# Mutating a nanobody against a Pseudomonas quinol monooxygenase

The target was a putative quinol monooxygenase from an unclassified Pseudomonas, possibly just one domain of the protein. The binding site spanned a helical surface and a neighbouring strand. The binder was a nanobody, numbered here sequentially along its chain.

Target sequence: MSNAVHLLATLHAHPGHGPTLEAALRQLVPASRAEAGCLQYELHQDRDTPERFYMLEIWRSAAALEHHRQTEHFLRFGREHGHLLANFKLTYHTPLA

Starting nanobody: QVQLQESGGGLVQAGGSLRLSCAASGSTFGSSALGWYRQAPGKEREFVAGILFFGLAKYADSVKGRFTISRDNAKNTVYLQMNSLKPEDTAVYYCAVLLRILDDDSPYPEEDFQYWGQGTQVTVSS

Predicted starting complex, target first:
């Protein structure tokens, strides 16, 4: 769909906090997938850096992504677990194939 | 719509401290990026400090080590703790909100910020 938003979120925990961040991200996944605008929400861990995680996301539209960012499950993750992050990166991309 | 009110400015001796607050009304900050800017007389407004929704902070070089930004999302308030103040810190300080989430690599360009407070005067005497 030409209006869909494809997004890679990269989340890097502080040293020693990888398992806690993983647990928090795992709780976020089912709630995010339940949103009507969510087409993909998959949690991945970097193979070489266990504290680094990826969320592979596709949203039906920019409005759907904005709605996600205002949901209680997203805001709660930020309030309760944002301190675990040493680094946070958003990469927006275009599917080519 | 977010309406912003700064407070905590005033006159202070060089070497002193002030804590600025910026409270939002009308709606919450949500996942927004927050910033402090300042403008001295006759100068362009400049970035001072920014804080992401997840608590990661960035600072202008001129204030690193002296200023600390923090946010309290439950109180819908952002703070700027200013220590070791110098006469060159004299300016009107503005808080600003960008209604979107930013990452660590995102710039804090003034033109992207959507809502601005009225400003609070900070005057540092020698």
């Amino acid at each position: 769909m030409s209006n869909a938003v494809h997004l890679l979120a990269t989340l890097h925990a502080h040293p020693g906090h990888g398992p806690t961040l993983e647990a928090a991200l795992r709780q976020l996944v089912p709630a995010s997938r339940a949103e009507a605008g969510c087409l993909q929400y998959e949690l991945h861990q970097d193979r070489d850096t266990p504290e680094r995680f990826y969320m592979l996301e596709i949203w039906r539209s920019a409005a759907a992504l904005e709605h996600h960012r205002q949901t209680e499950h997203f805001l709660r993750f930020g309030r309760e677990h944002g301190h675990l992050l040493a680094n946070f990166k958003l990469t927006y991309h275009t599917p080519l194939a | 719509q977010v309406q912003l009110q700064e407070s905590g400015g005033g006159l202070v001796q060089a070497g002193g401290s002030l804590r600025l607050s910026c409270a939002a009304s009308g709606s919450t900050f949500g996942s927004s990026a927050l910033g402090w800017y300042r403008q001295a007389p006759g100068k362009e407004r400049e970035f001072v400090a920014g804080i992401l929704f997840f608590g990661l902070a960035k600072y202008a070089d001129s204030v690193k080590g002296r200023f600390t930004i923090s946010r309290d999302n439950a109180k819908n308030t952002v703070y700027l703790q200013m220590n070791s103040l110098k006469p060159e810190d004299t300016a009107v300080y503005y808080c600003a909100v960008l209604l979107r989430i930013l990452d660590d690599d995102s710039p804090y360009p003034e033109e992207d910020f959507q809502y601005w407070g009225q400003g609070t005067q900070v005057t540092v005497s020698s």

All structures and binding changes were computed predictions, not measurements.

In the starting complex, the nanobody's CDR1 hydrogen-bonded through Ser31 to target Arg69 and Gln70. CDR2 laid Phe53 and Phe54 against the helical surface and Leu56 against target Asn87. In CDR3, Ile101 touched target Arg69, Phe74 and Phe88, while Asp103, Asp104 and Asp105 followed the strand from target Asn87 to Leu90. Each mutant was made from, and compared with, the best design so far, called the incumbent.

## D103N

Predicted affinity for the target after D103N was reduced. Asp103 in CDR3 had rested against target Phe88, Lys89 and Leu90, forming a salt bridge with the lysine and a hydrogen bond to the Leu90 backbone. Asparagine is similar in shape but uncharged, and the mutant could not be placed reliably on the target. The charge probably mattered, and the starting design remained the incumbent.

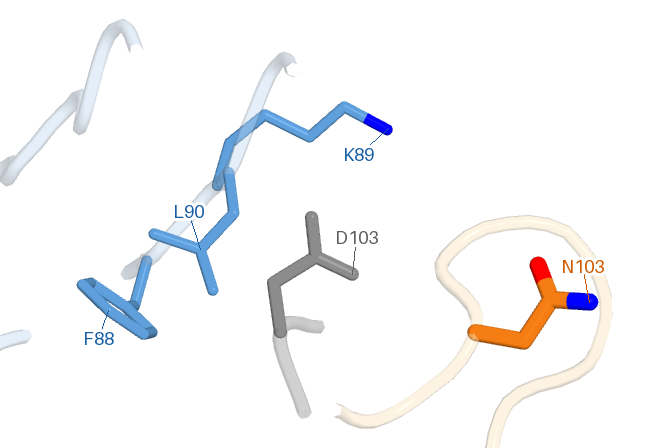
D103N laid onto the earlier design's pose beside target Phe88, Lys89 and Leu90, with the old side chain gray, the new one orange and target residues blue. Here and below, any dashes link polar atoms that lie close in one sampled model; the text goes by what most predictions agree on, which may be fewer bonds.

## L52N

In summary, L52N was a large predicted improvement. Leu52 in CDR2 had made no consistent contact with the target, and Asn52 only grazed target Phe88. Elsewhere, the nanobody's Ser31 gained contact with target Phe74. These small changes do not explain so large a gain, though a compact polar residue may have favored a useful loop conformation. The mutant became the incumbent.

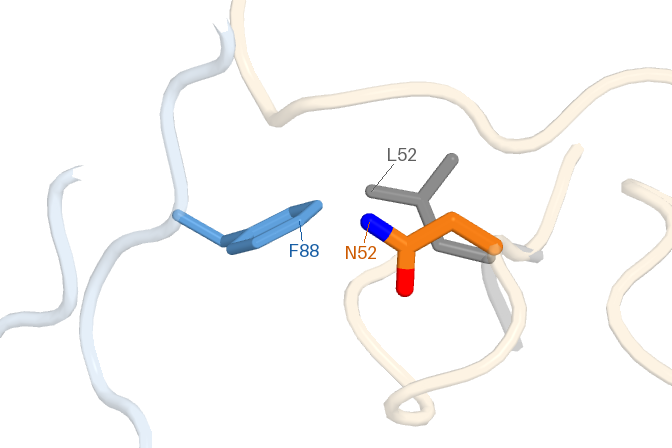
L52N beside target Phe88.

## I101T

Consider I101T, which was predicted to hurt binding severely. Ile101 in CDR3 had lain against target Arg69, Phe74 and Phe88, whereas threonine reached only Phe88 and Lys89. The nanobody shifted, gaining a backbone hydrogen bond from its Asn73 to target Gln70 but losing the hold of Ser31 on target Arg69 and Phe74, and of Phe53 on target Leu75. Threonine was probably too small and polar for this aromatic patch, and Ile101 stayed.

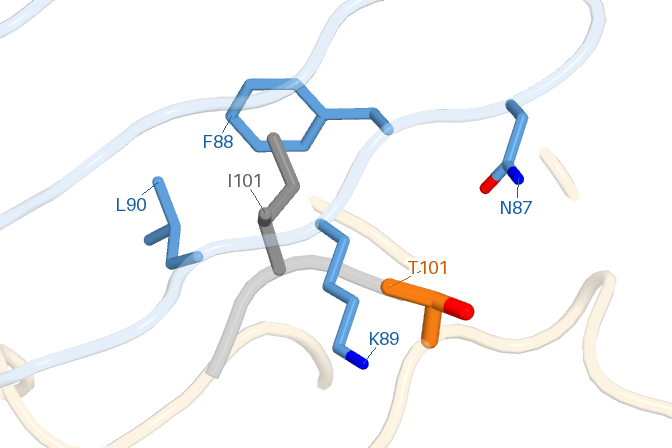
I101T near target Phe88 and Lys89, with the old binder laid onto the new pose.

## F54Y

Predicted affinity after F54Y fell sharply. Phe54 in CDR2 had nestled among target Phe77, Gly78, Gly82, Leu85 and Phe88. Glycines, lacking side chains, let a ring approach a helix closely. Tyrosine adds only a hydroxyl, yet no dependable binding pose emerged, suggesting a snug, nonpolar pocket with no room or partner for that group. Phe54 was retained.

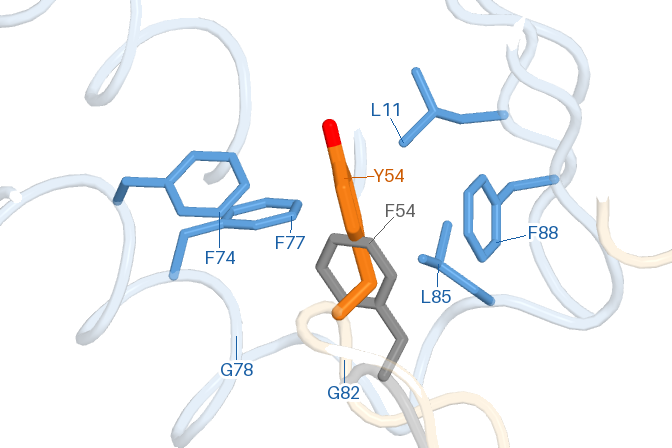
F54Y among target Phe74, Phe77, Leu85 and Phe88.

## I101L

On balance, I101L was a predicted improvement. Leucine preserved the isoleucine's contacts with target Arg69, Phe74 and Phe88 and also reached target Leu90, while the nanobody's Leu56 gained contact with target Phe88. The two isomers are similarly hydrophobic, but leucine branches farther from the backbone, which may have fitted the patch better. The new incumbent carried L52N+I101L.

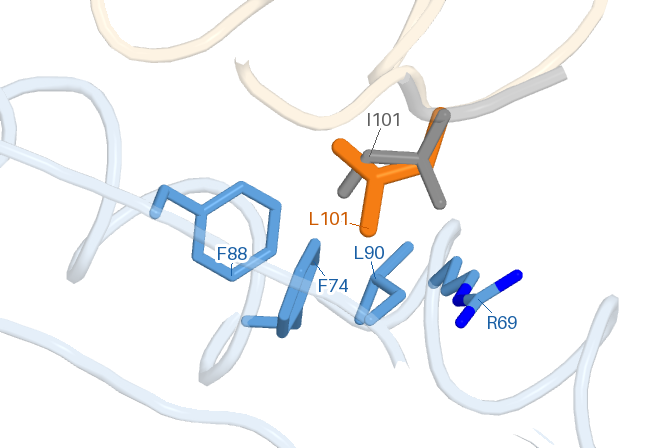
I101L with target Arg69, Phe74, Phe88 and Leu90.

## F53K

Turning to F53K, the mutation was predicted to weaken binding greatly. Phe53 in CDR2 had covered target Phe74, Leu75 and Gly78, and with lysine there the complex had no reliable arrangement. A positive charge probably suited this nonpolar helix face poorly, especially with target arginines nearby. The incumbent was unchanged.

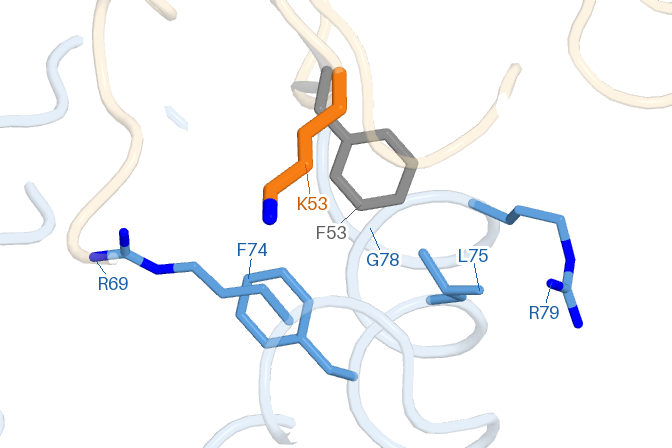
F53K laid onto the earlier design's pose, near target Phe74, Leu75, Gly78 and Arg79.

## D103M

Predicted affinity after D103M was much reduced. Methionine still touched target Phe88 and made a backbone-to-backbone hydrogen bond with Leu90, but gave up the aspartate's packing against Lys89 and Leu90. The nanobody's Ser31 also lost its hydrogen bond to target Gln70, and its Asp104 let go of target Asn87. A long nonpolar side chain seemed a poor substitute for a carboxylate along the strand, so Asp103 stayed.

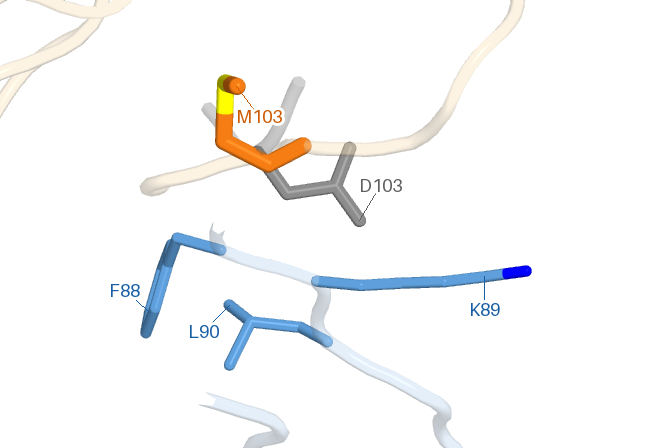
D103M beside target Phe88, Lys89 and Leu90.

## N52Y

The verdict on N52Y was a large predicted setback. Asn52 had only brushed target Phe88, yet replacing it with tyrosine left the binding pose uncertain. The bulky ring may have crowded the interface or distorted CDR2, which would also fit the earlier preference for asparagine over leucine. Asn52 was kept.

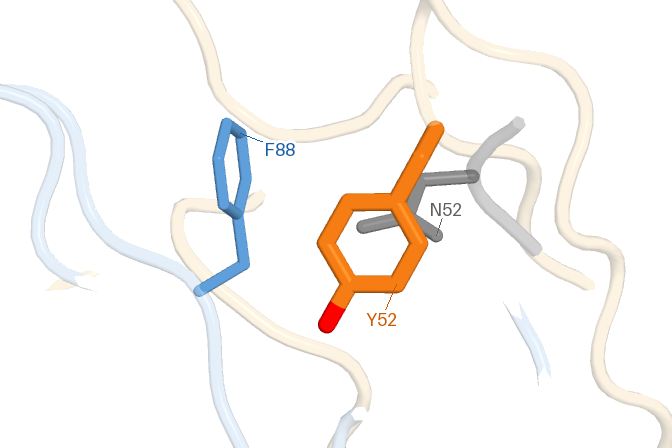
N52Y beside target Phe88.

## S31T+D103E

Take S31T+D103E, a pair predicted to hurt binding. In CDR1, Thr31 lay against target Arg69 and Phe74 but lacked the serine's hydrogen bonds to the Arg69 backbone and Gln70. In CDR3, the longer Glu103 kept the aspartate's contacts with target Lys89 and Leu90, including the hydrogen bond, but not with Phe88. The nanobody's Leu56 and Asp104 also lost packing against target Phe88, and its Asp105 lost a salt bridge with target Lys89. Either mutation could have been responsible, and neither was carried forward.

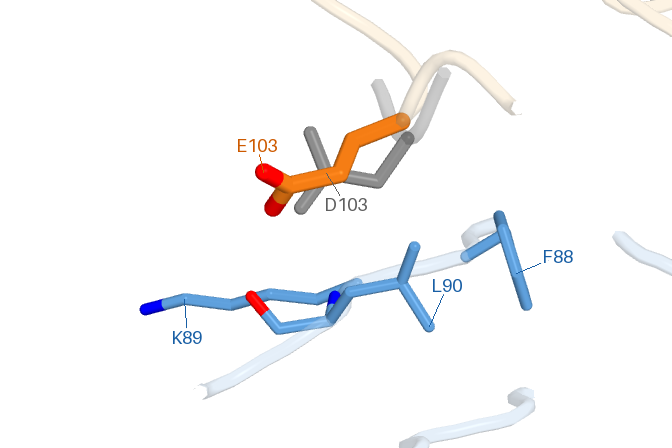
The D103E mutation beside target Phe88, Lys89 and Leu90.

## D103L

Predicted affinity after D103L dropped steeply. Leucine kept contact with target Phe88 and Leu90 and reached Arg69 and Phe74, but lost the Lys89 contact and the hydrogen bond to the Leu90 backbone. Although the nanobody's Asp104 now touched target Lys89, its Ser31 lost its hold on target Arg69, Gln70 and Phe74. New hydrophobic packing apparently could not replace these interactions. With the other substitutions here, this suggested a need for a short, acidic side chain, and Asp103 remained.

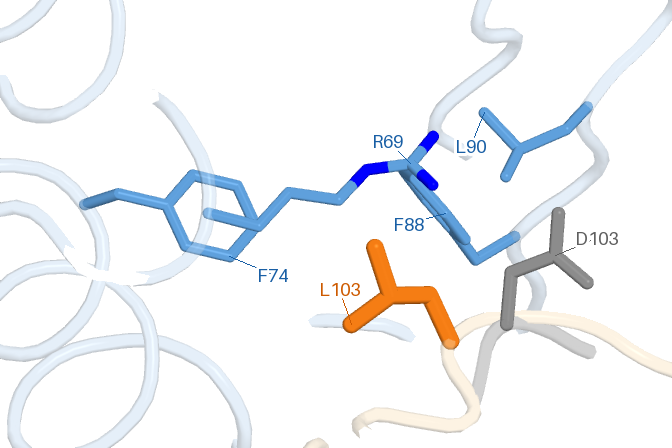
D103L near target Arg69, Phe74, Phe88 and Leu90, with the old binder laid onto the new pose.

## L101E

Overall, L101E was a major predicted setback. Of the leucine's partners, target Arg69, Phe74, Phe88 and Leu90, glutamate retained only Phe88. The nanobody's Ser31 again came away from target Arg69, Gln70 and Phe74. An acid might seem a natural partner for Arg69, but no salt bridge formed. As with threonine, the patch appeared to disfavor polarity, and Leu101 was retained.

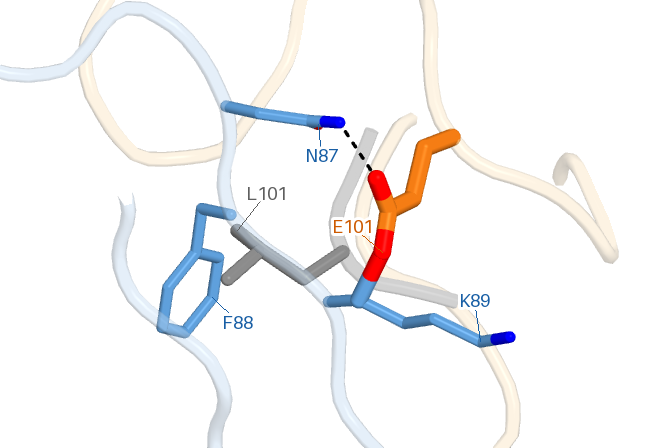
L101E near target Asn87, Phe88 and Lys89, with the old binder laid onto the new pose.

## L56I

Now consider L56I, which left predicted binding about the same. Leu56 in CDR2 had packed against target Asn87 and Phe88, while isoleucine only skimmed Leu85, Ala86 and Phe88. Close packing at this position seemed to contribute little. With no clear gain, the incumbent kept Leu56.

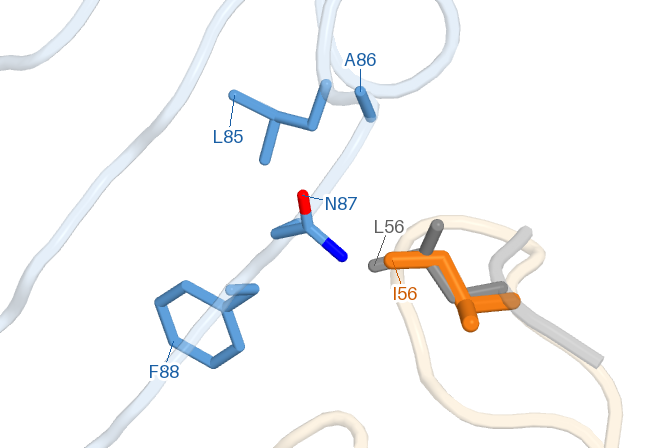
L56I beside target Leu85, Ala86, Asn87 and Phe88.

## F54I

Predicted affinity after F54I was far lower. Isoleucine still touched target Phe74, Phe77 and Phe88, but missed Gly78, Gly82 and Leu85, which the ring had reached. The nanobody moved, bringing its Phe53 against target Arg69 and Phe88 and its Leu56 against target Leu85, while Ser31 lost its contacts. Hydrophobicity alone was apparently insufficient, with the pocket favoring the length and flatness of a phenyl ring. Phe54 stayed.

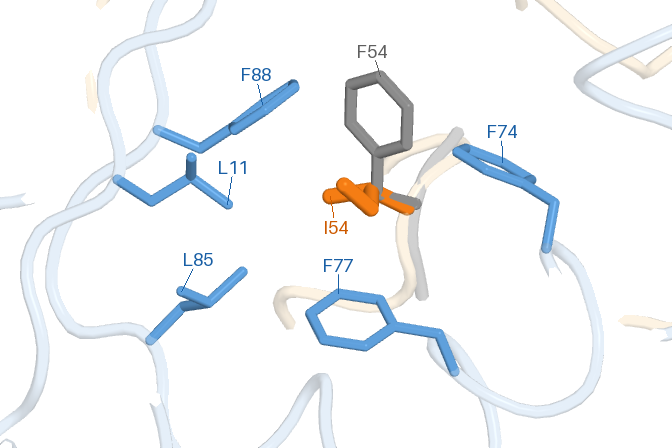
F54I near target Phe74, Phe77, Leu85 and Phe88, with the old binder laid onto the new pose.

## D104M

In sum, D104M was predicted to be a neutral change. Asp104 in CDR3 had packed against and hydrogen-bonded to target Asn87 and Phe88. Methionine preserved only the Asn87 packing and the backbone-to-backbone hydrogen bond with Phe88. This suggested that the main chain mattered more here than the carboxylate, unlike at position 103. The mutation was not adopted.

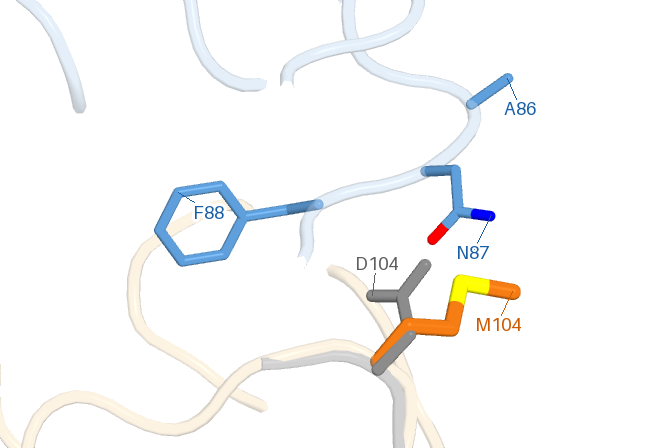
D104M beside target Ala86, Asn87 and Phe88.

## F53M+D104A

Next came F53M+D104A, which was predicted to help binding. Met53 kept the phenylalanine's contacts with target Phe74 and Leu75 but not Gly78. Ala104 kept only the backbone-to-backbone hydrogen bond with target Phe88, and the nanobody's Ser31 lost contact with target Gln70 and Phe74. These losses do not explain the gain, and neither mutation can be credited alone. Both joined L52N+I101L in the new incumbent.

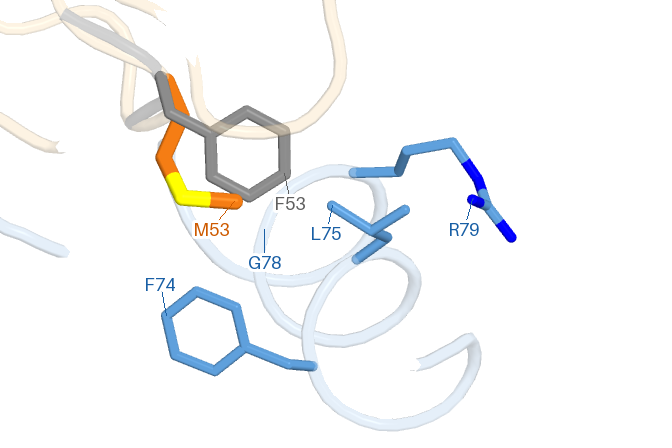
The F53M mutation beside target Phe74, Leu75, Gly78 and Arg79.

## F54E

Predicted affinity after F54E was greatly reduced. Glutamate replaced the ring that had sat among target Phe77, Gly78, Gly82, Leu85 and Phe88, and no trustworthy pose resulted. Burying a charge in this nonpolar pocket would be costly, and was a likely cause. The incumbent stood.

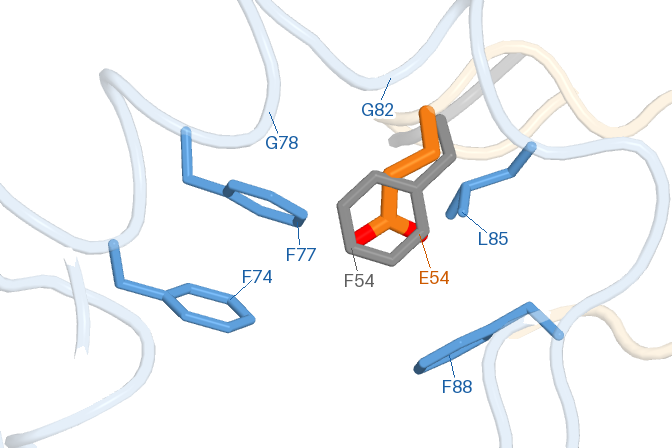
F54E laid onto the earlier design's pose, among target Phe77, Gly78, Gly82, Leu85 and Phe88.

## S31A+F54L

Taken together, S31A+F54L was a large predicted setback. Ser31 had touched target Arg69 and hydrogen-bonded to its backbone, and Phe54 had filled the pocket between target Phe77 and Phe88. The mutant lacked both hydroxyl and ring and could not be positioned with confidence. The other substitutions at position 54 made F54L a plausible cause, but S31A was never tested alone. Neither was kept.

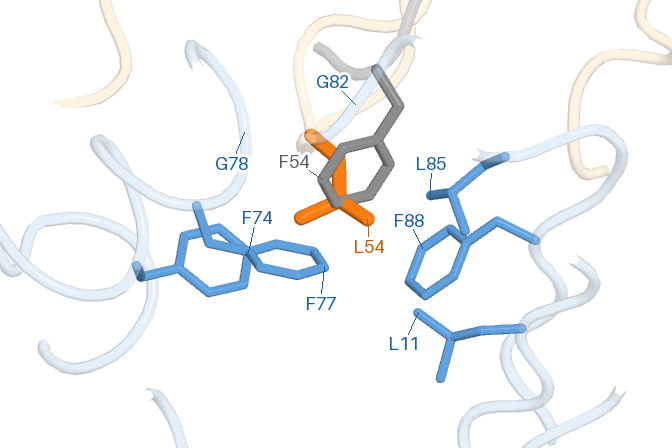
The F54L mutation among target Phe74, Phe77, Leu85 and Phe88.

## The final design

The best design overall carried L52N+F53M+I101L+D104A. It was predicted to bind far better than the starting nanobody, with a confidently modelled interface.

Final nanobody: QVQLQESGGGLVQAGGSLRLSCAASGSTFGSSALGWYRQAPGKEREFVAGINMFGLAKYADSVKGRFTISRDNAKNTVYLQMNSLKPEDTAVYYCAVLLRLLDADSPYPEEDFQYWGQGTQVTVSS

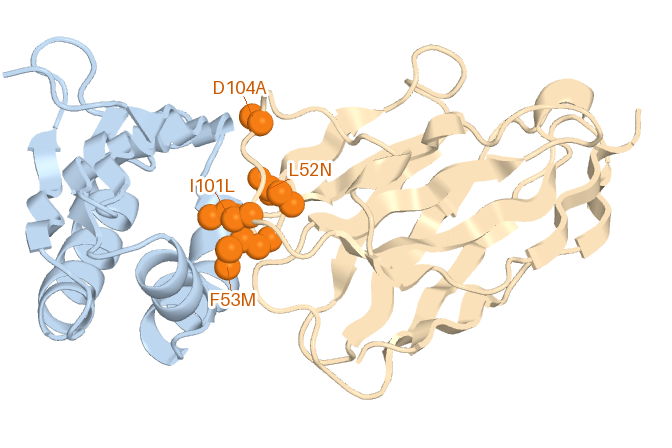
The final complex, with the target pale blue, the binder pale orange and side chains that differ from the start as orange spheres.

## What this target wants from a binder

The predictions favored hydrophobic packing around target Phe74, Phe77 and Phe88, with polar contacts along the adjoining strand. Three nanobody positions appeared to carry the interface. Position 54 called for phenylalanine in the pocket lined by target Gly78 and Gly82. Position 101 preferred leucine, spanning target Arg69 to Leu90. Position 103 favored aspartate beside target Lys89, hydrogen-bonded to the Leu90 backbone.

Around this core, the predictions favored a small polar asparagine at nanobody position 52 and a nonpolar residue at 53. Ser31 bonded to the target's Arg69 backbone and Asp105 paired with target Lys89, though neither was mutated alone. Position 56 accepted leucine or isoleucine, and position 104 tolerated varied side chains while its backbone stayed paired with target Phe88.

The changes to avoid, on these predictions, were bulk at position 52, positive charge at 53, a hydroxyl, charge or aliphatic substitute at 54, polarity at 101, and loss of the short carboxylate at 103.